# Fitting a helical minibinder to a bacterial beta-barrel

The outside of a membrane barrel is an awkward place to bind. Its curved wall is largely oily, with aromatic side chains and scattered charges toward the rims, so a partner has to match greasy and polar patches that lie close together. The target here was an outer membrane beta-barrel protein from Vibrio anguillarum, and the binder was a 93-residue, three-helix miniprotein.

Target sequence: MLFFSLIAPFASAAPYIGLEFGAGGTNATGLHADEKAAQDELEKVGQFKLYGVKYIKDNLRSYFFYQGVASPEVKQNGLDLQNESTQFGLGLDYLHYFSGKFYGLAGVSVGYHNSEFTLSIPSDSFSMNAKDSGMMYEASLGLGYRFGNHFSMEGGYRYGFYEQKFALAEEGTITLKNPSLIYLGFGYKF

Starting binder: DKKKDKIEKLLDLINRMIAIFKAFFKADHHHHDDDKKEELIDEFEDLLKEFLELLKEVDRESRRKLFSFIYDNFGDLFKAVLEIIIEDIKNDN

A model of the two together, with the target as the first chain:
Amino acid sequence: MLFFSLIAPFASAAPYIGLEFGAGGTNATGLHADEKAAQDELEKVGQFKLYGVKYIKDNLRSYFFYQGVASPEVKQNGLDLQNESTQFGLGLDYLHYFSGKFYGLAGVSVGYHNSEFTLSIPSDSFSMNAKDSGMMYEASLGLGYRFGNHFSMEGGYRYGFYEQKFALAEEGTITLKNPSLIYLGFGYKF
Amino acid sequence: DKKKDKIEKLLDLINRMIAIFKAFFKADHHHHDDDKKEELIDEFEDLLKEFLELLKEVDRESRRKLFSFIYDNFGDLFKAVLEIIIEDIKNDN
Repeated sequence: MLFFSLIAPFASAAPYIGLEFGAGGTNATGLHADEKAAQDELEKVGQFKLYGVKYIKDNLRSYFFYQGVASPEVKQNGLDLQNESTQFGLGLDYLHYFSGKFYGLAGVSVGYHNSEFTLSIPSDSFSMNAKDSGMMYEASLGLGYRFGNHFSMEGGYRYGFYEQKFALAEEGTITLKNPSLIYLGFGYKF
Repeated sequence: DKKKDKIEKLLDLINRMIAIFKAFFKADHHHHDDDKKEELIDEFEDLLKEFLELLKEVDRESRRKLFSFIYDNFGDLFKAVLEIIIEDIKNDN
């Protein structure tokens, strides 16, 4: 509910808007050793991101972002795991132009993650839930390509400097650390 | 007799927005068709608004399927984008 309440004001305030998809991984600890298949799936990460960009200079831009980061569907041996994180923040990108269309970019961001983990055993109607929230930091390195006056495409690598710790009563603590992903972004100027 | 749930609609909207990006490339690159480009911009804005409103309505299970779709299809999307960029570079020379 909170995730969707923030989208509309964010999108209407920016002279540029960007849509991004990402895929990659994270590092999970706290699962039992014999649940490696569940751990492998939990370590997979998908991303959807909406961001608004303002150029401070030709080679320096700031942005605000709103993103969802989650593992894909994890159903292993009657165990159902779900990790979902809603995140928002501010970032700063430096751009280096190789030509009129082609550029490199390097960026950093600071934000806040609001994360939730659910463990379920559907056959027993059993479910446990834990939440975590806190500061997050990301760094990215990428390339961009500008098409005409309205569209750009960007792709790169993003690394997260943060942890998500989920305390699950008798199951202990599950920690997801330092997600990293390849991203693909589409920029649009109104 | 067709049944649409919210997750199918979200995925359809994503695919349609991607198709508009591709169509805008063609209009901008090949013909500088300003009327077509403006039409595509308007359509994209409508689709994005519809997508964001639907995100407000979806439950957690629907979001879960959305992220699975993104993860499972990211490689194909990346490949398609590279092909578009390579084609634009070739046509520029």

Every structure and binding effect described here was computed rather than measured. A script chose the swaps, all in the binder, and each trial was built on and compared with the best design so far, called the template.

## Trial 1: I41A, R60K and D72E

Modeled together, I41A, R60K and D72E appeared to leave binding about the same. In helix 2, Ala41 stayed against the target's His150 and traded packing with Tyr188 for a backbone hydrogen bond to it. In helix 3, Lys60 kept the old arginine's salt bridge to target Glu116 but dropped its links to Gln82, Glu84 and Thr118, which suggested that these were dispensable. Position 72 made no lasting contact either way. The starting design remained the template.

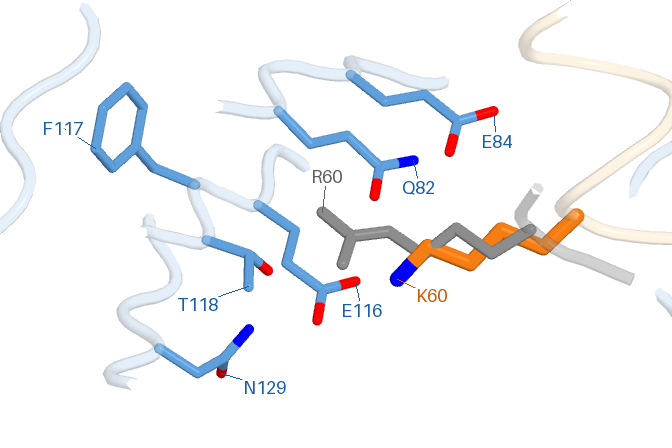
R60K beside target Gln82, Glu84, Glu116 and Thr118, with the old side chain gray, the new one orange and the target's residues blue. These views use one predicted model apiece and draw its polar contacts as dashes; some don't hold up in repeat predictions, and the text doesn't count them.

## Trial 2: F25L and R64E

With F25L and R64E, the complex was predicted to be less stable. In helix 1, Leu25 still touched the target's Phe147 but no longer reached Met153. Arg64, in helix 3, had formed a salt bridge with target Asp80 and a hydrogen bond to the Leu81 backbone. Glutamate lost both and put a negative charge near Glu73. Repulsion was a plausible cause, though the swaps were not tested separately. Both were discarded.

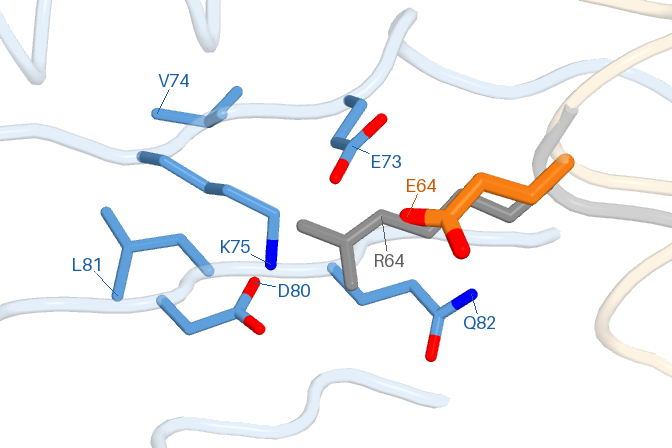
R64E near target Glu73, Asp80, Leu81 and Gln82.

## Trial 3: I18L, R60K and L66F

For the variant with I18L, R60K and L66F, the predicted affinity improved. The binder's Ile18 and Leu66 had made no sustained contact, whereas Leu18 reached the target's Phe186 and Phe66 settled against Phe4 and Phe48. Lys60 again kept only its Glu116 salt bridge. Covering more aromatic surface probably helped, but no single swap could take the credit. All three entered the template.

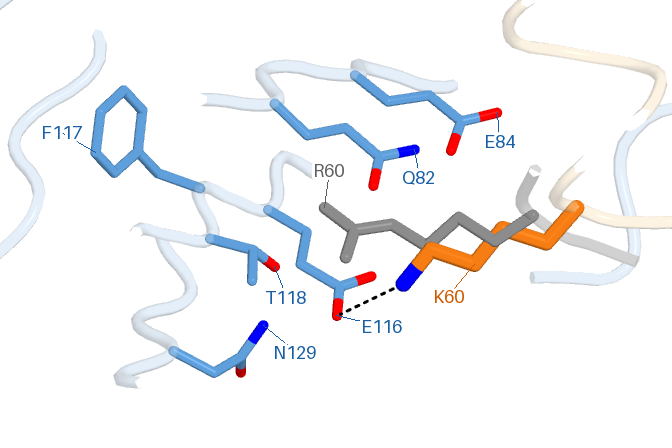
R60K with target Gln82, Glu84, Glu116 and Thr118.

## Trial 4: I7V, D28E and R63L

I7V, D28E and R63L produced weaker predicted binding. Binder position 7 stayed clear of the target, and position 28 only grazed Gly148 with either side chain. Arg63 had lain against the target's Phe4 and paired with Glu84, while leucine held neither. Helix 2 also lost contact with target Ile7 and Ile17, so the cost may have been spread across the interface. The template was unchanged.

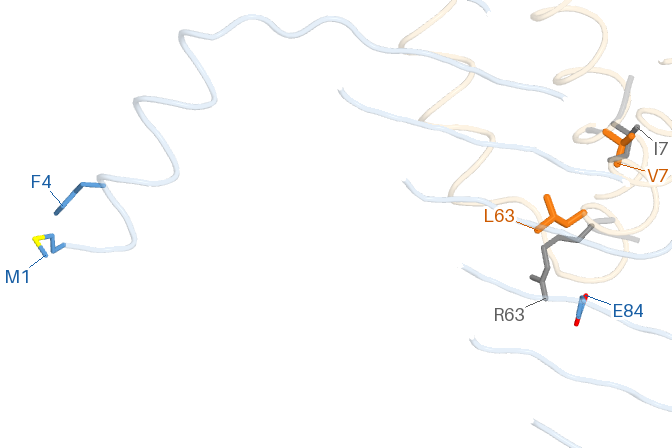
R63L and I7V, shown with target Met1, Phe4 and Glu84.

## Trial 5: I41A

Modeled alone, I41A seemed to make little difference to binding. As before, alanine remained against the target's His150 and replaced packing with Tyr188 by a backbone hydrogen bond. A large branched side chain was apparently unnecessary here. The swap was not adopted in this trial.

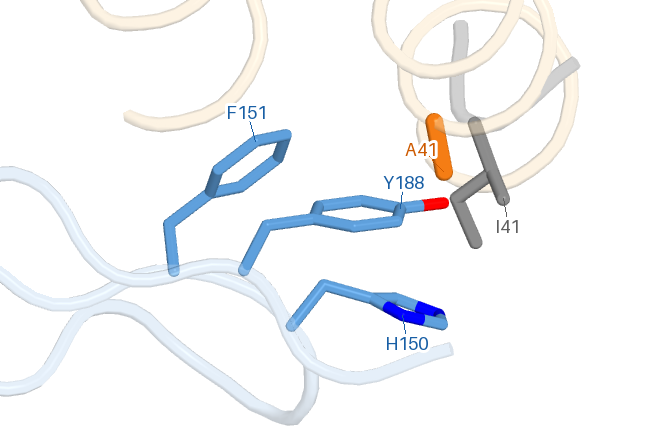
I41A next to target His150, Phe151 and Tyr188.

## Trial 6: F24T and I41A

Once the binder acquired F24T and I41A, the computed complex was more stable. The binder's Phe24 had touched target Phe151, but the smaller threonine met both Phe151 and Phe147. Ala41 added Phe151 to its contacts with His150 and Tyr188. Nearby, the binder's Phe21 gained target Phe147, and its Phe25 gained Tyr145 and Met153.

Since I41A alone had been neutral on this template, the gain pointed to F24T, by itself or in partnership. Removing a bulky ring may have let helix 1 sit more snugly against the barrel's own rings. Both swaps were kept.

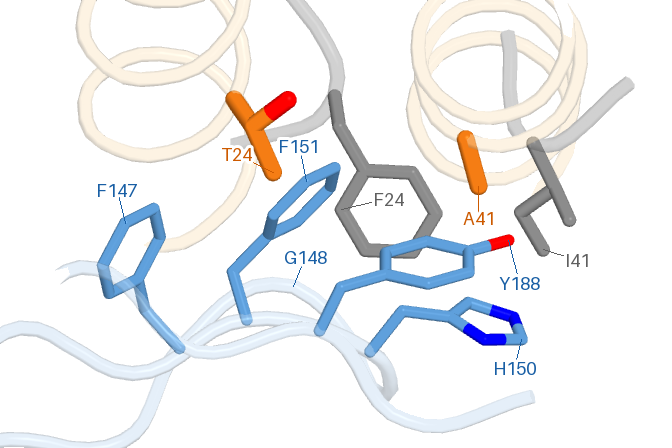
F24T and I41A among target Phe147, His150, Phe151 and Tyr188.

## Trial 7: F21R, L77F and F78L

The predicted affinity of the F21R, L77F and F78L variant declined sharply. Arg21 still touched the target's Phe147 and Phe151, but lost Phe186 and brought a charge into an oily cluster. In helix 3, Leu77 had bridged target Phe21, Leu184 and Phe186, whereas Phe77 merely brushed Leu184. Leu78 preserved the old contact with Leu184. The misplaced charge and the poorer fit at 77 were both likely contributors, and the set was dropped.

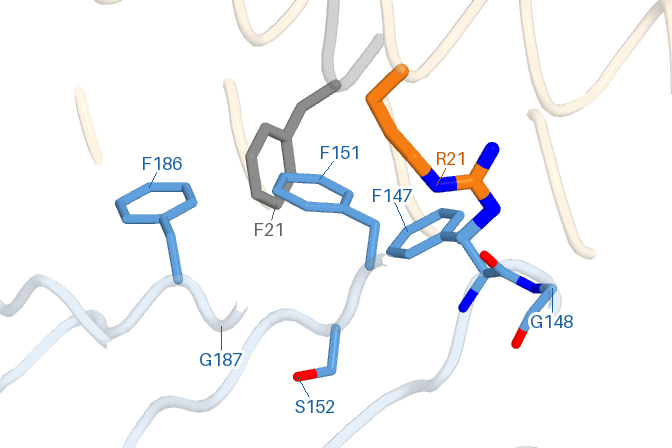
F21R facing target Phe147, Phe151 and Phe186.

## Trial 8: D28N and K65L

D28N with K65L gave weaker binding in the model. On this template, Asp28 in helix 1 formed a salt bridge with the target's Lys101 and rested against Phe147 and Gly148. Asparagine, similar in shape but uncharged, only skimmed Lys101 and Gly148. Leu65 lost the old lysine's faint contact with target Glu73. Either swap may have mattered, as each removed a charge near an opposite one. Neither was kept.

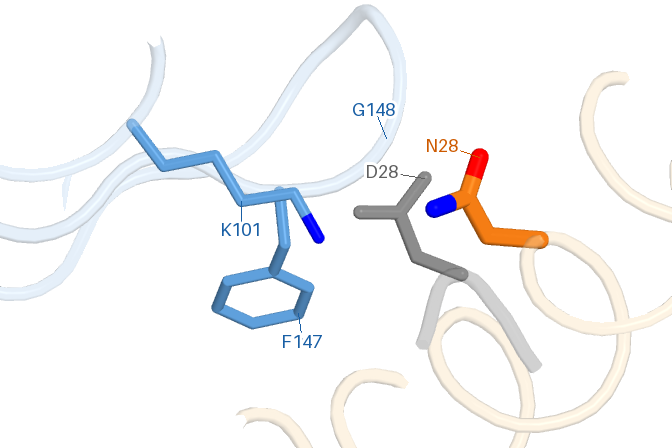
D28N near target Lys101, Phe147 and Gly148.

## Trial 9: F67L

F67L, modeled on its own, appeared to enhance binding. In helix 3, Phe67 had covered the target's Gln47, Phe48, Gly68 and Ala70. Leucine kept all of these and added Val69. Glycine and alanine leave a shallow patch on a barrel wall, and a compact, branched side chain may have fitted it better than a flat ring. Leu67 joined the template.

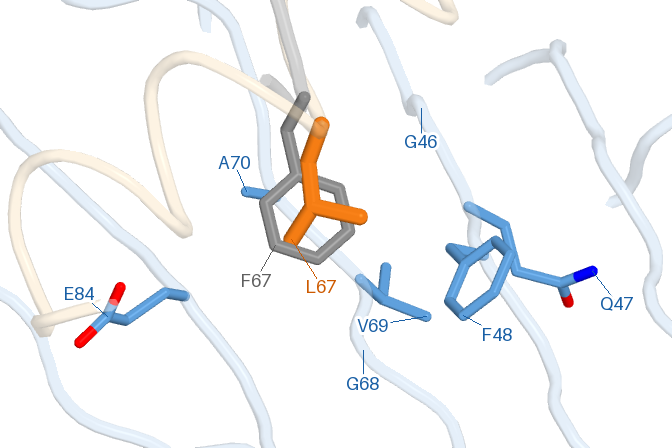
F67L over target Gln47, Phe48, Gly68, Val69 and Ala70.

## Trial 10: F21I, D28E and R63A

With F21I, D28E and R63A in place, the complex was predicted to be more stable. Ile21 gave up the target's Met153 but kept Phe147, Phe151 and Phe186. Glu28 preserved the Lys101 salt bridge and hydrogen-bonded to the Gly148 backbone. Ala63 stayed against target Phe3 without the arginine's bridge to Glu84, and the binder's Val58 gained a backbone hydrogen bond with Phe3.

The individual contributions could not be separated. Still, the bridge from position 63 was evidently expendable, making it a doubtful explanation for trial 4. All three swaps were carried forward.

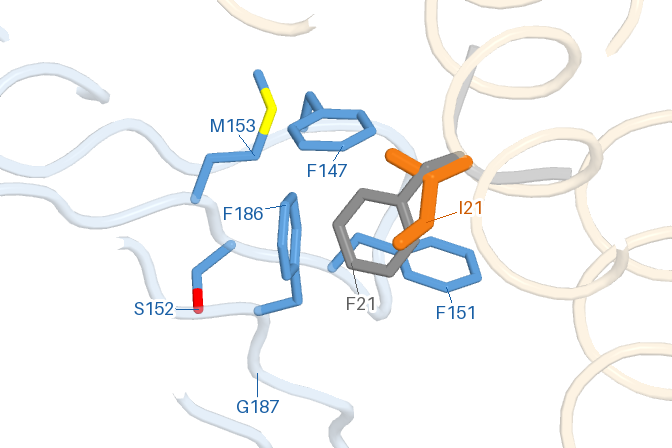
F21I amid target Phe147, Phe151, Met153 and Phe186.

## Trial 11: I21F, D34E and K37M

For I21F, D34E and K37M, the computed affinity held roughly steady. The restored phenylalanine regained target Met153. In helix 2, Glu34 formed a new hydrogen bond to target Asn149, and Met37 leaned on Gly148, which lysine had only grazed. These extra contacts brought no clear benefit, and position 21 seemed to accept either hydrophobic residue. The template stood.

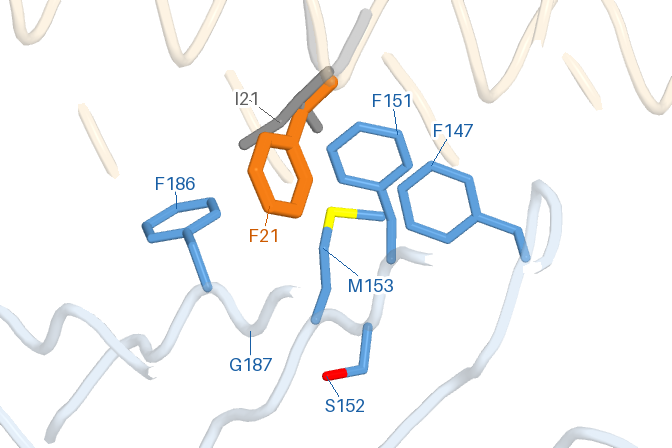
I21F with target Phe147, Phe151, Met153 and Phe186.

## Trial 12: L11F, D34E and D72L

L11F, D34E and D72L left predicted binding essentially unaltered. Binder positions 11 and 72 had no persistent target contact before or after. Glu34 again reached the target's Asn149, but a hydrogen bond to a loop may gain little over one to water. None was retained.

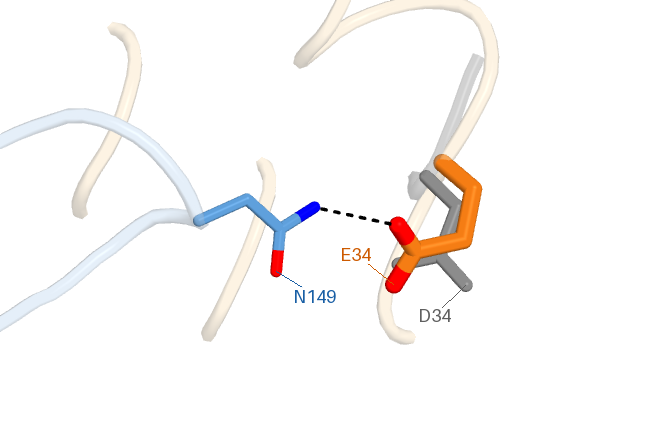
D34E beside target Asn149.

## Trial 13: L48A, L55K and K56T

Modeled together, L48A, L55K and K56T appeared to impair binding severely. In the template's helix 2, Leu48 had touched the target's Leu19, Leu55 had nestled against Phe4 and Phe48, and Lys56 had met Ala8. The variant could not be placed reliably on the target, so its contacts were unknown. Shrinking one leucine and charging another plausibly spoiled this helix's oily face. The set was rejected.

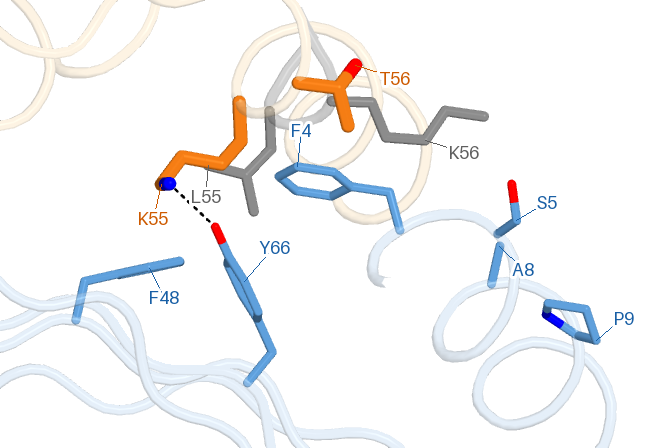
K56T and L55K, shown with target Phe4, Ala8 and Phe48.

## Trial 14: L18I, F51I and K60Q

After L18I, F51I and K60Q, the complex was expected to be about as stable as before. Ile18 kept the contact with target Phe186, while Ile51 lost Phe48 and only brushed Leu19. Gln60 replaced the Glu116 salt bridge with hydrogen bonds to target Glu84 and Glu116, suggesting that a neutral donor could serve here too. The template did not change.

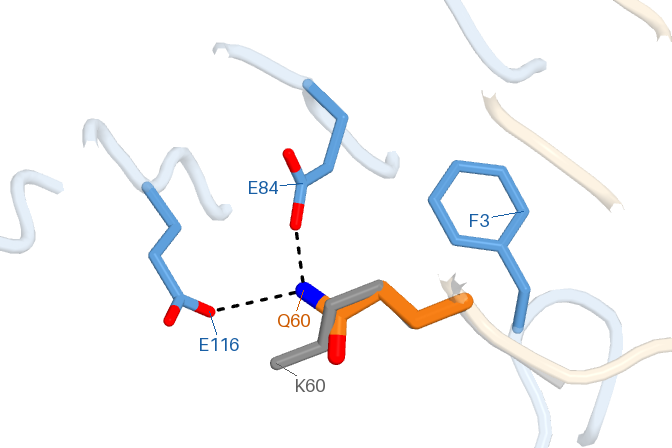
K60Q between target Glu84 and Glu116.

## Trial 15: L55F, D59E and F74P

With L55F, D59E and F74P, predicted affinity fell steeply. No trustworthy binding arrangement emerged, so only the old contacts could be read. Leu55 had fitted against the target's Phe4 and Phe48, and Asp59, in a loop, had grazed Met1 and Phe3. Phe74 had spanned target Phe21 to Ala23 and Ile182 to Leu184. Proline removes that ring and tends to break a helix, making it the leading suspect, although crowding at 55 may have contributed. All three were discarded.

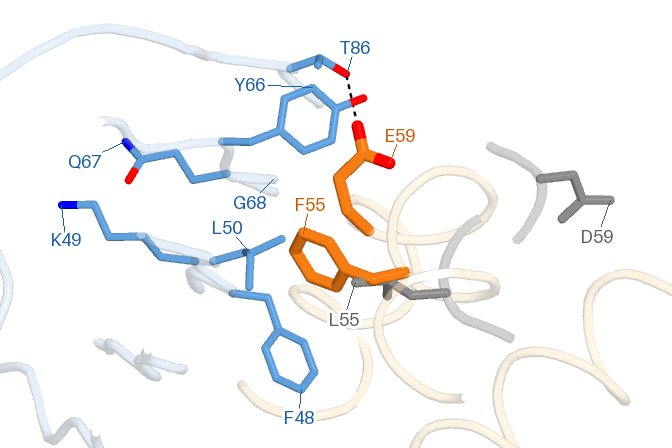
L55F and D59E, shown with target Phe48, Leu50 and Tyr66.

## Trial 16: F25T, V58I and R64L

F25T, V58I and R64L produced little change in predicted binding. Thr25 only skimmed the target's Phe147, where phenylalanine had covered Tyr145, Phe147 and Met153. Ile58 kept target Phe4 but lost the backbone bond to Phe3. Leu64 lay against target Gln82 and Glu84 without arginine's polar bonds, and the binder's Glu28 lost its Lys101 bridge.

Neither the ring at 25 nor the positive charge at 64 seemed essential, which favored repulsion as the explanation for trial 2. These swaps were not kept.

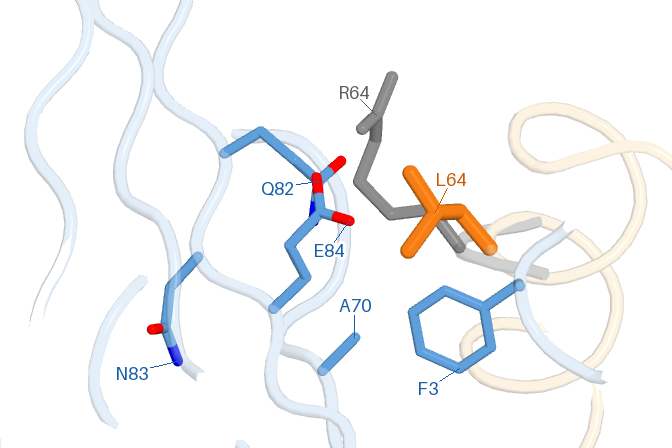
R64L alongside target Gln82 and Glu84.

## The resulting design

The best design came from trial 10 and carried I18L, F21I, F24T, D28E, I41A, R60K, R63A, L66F and F67L. It was predicted to bind far better than the starting design, with a confidently modeled interface.

Final binder: DKKKDKIEKLLDLINRMLAIIKATFKAEHHHHDDDKKEELADEFEDLLKEFLELLKEVDKESARKFLSFIYDNFGDLFKAVLEIIIEDIKNDN

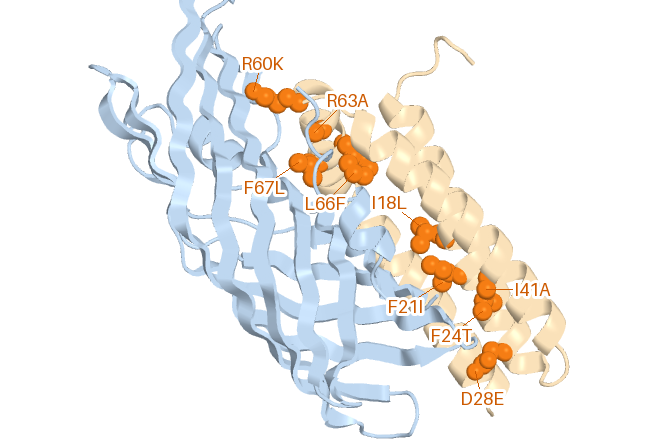
The whole final complex, with the target pale blue, the binder pale orange and side chains that differ from the start as orange spheres.

## What this target wants from a binder

The predictions favored well-fitted hydrophobic side chains over sheer bulk. On the binder's helix 1, that meant leucine or isoleucine at 18, isoleucine or phenylalanine at 21 and a small threonine at 24, facing the target's Phe147, Phe151 and Phe186. Helix 2 contributed leucines at 48 and 55. Helix 3 supplied Phe66 against target Phe48, Leu67 over Gly68 to Ala70, and Phe74 and Leu77 against target Phe21 and Leu184. F67L was the only gain traced to a lone swap.

Polar positions were more forgiving. The better designs had an acid at 28 near target Lys101 and a hydrogen-bond donor at 60 near Glu116, though neither salt bridge appeared indispensable.

The changes to avoid, all inferred from combined swaps, were positive charges at 21 or 55, an acid at 64, a shortened side chain at 48, a ring at 77 and proline at 74.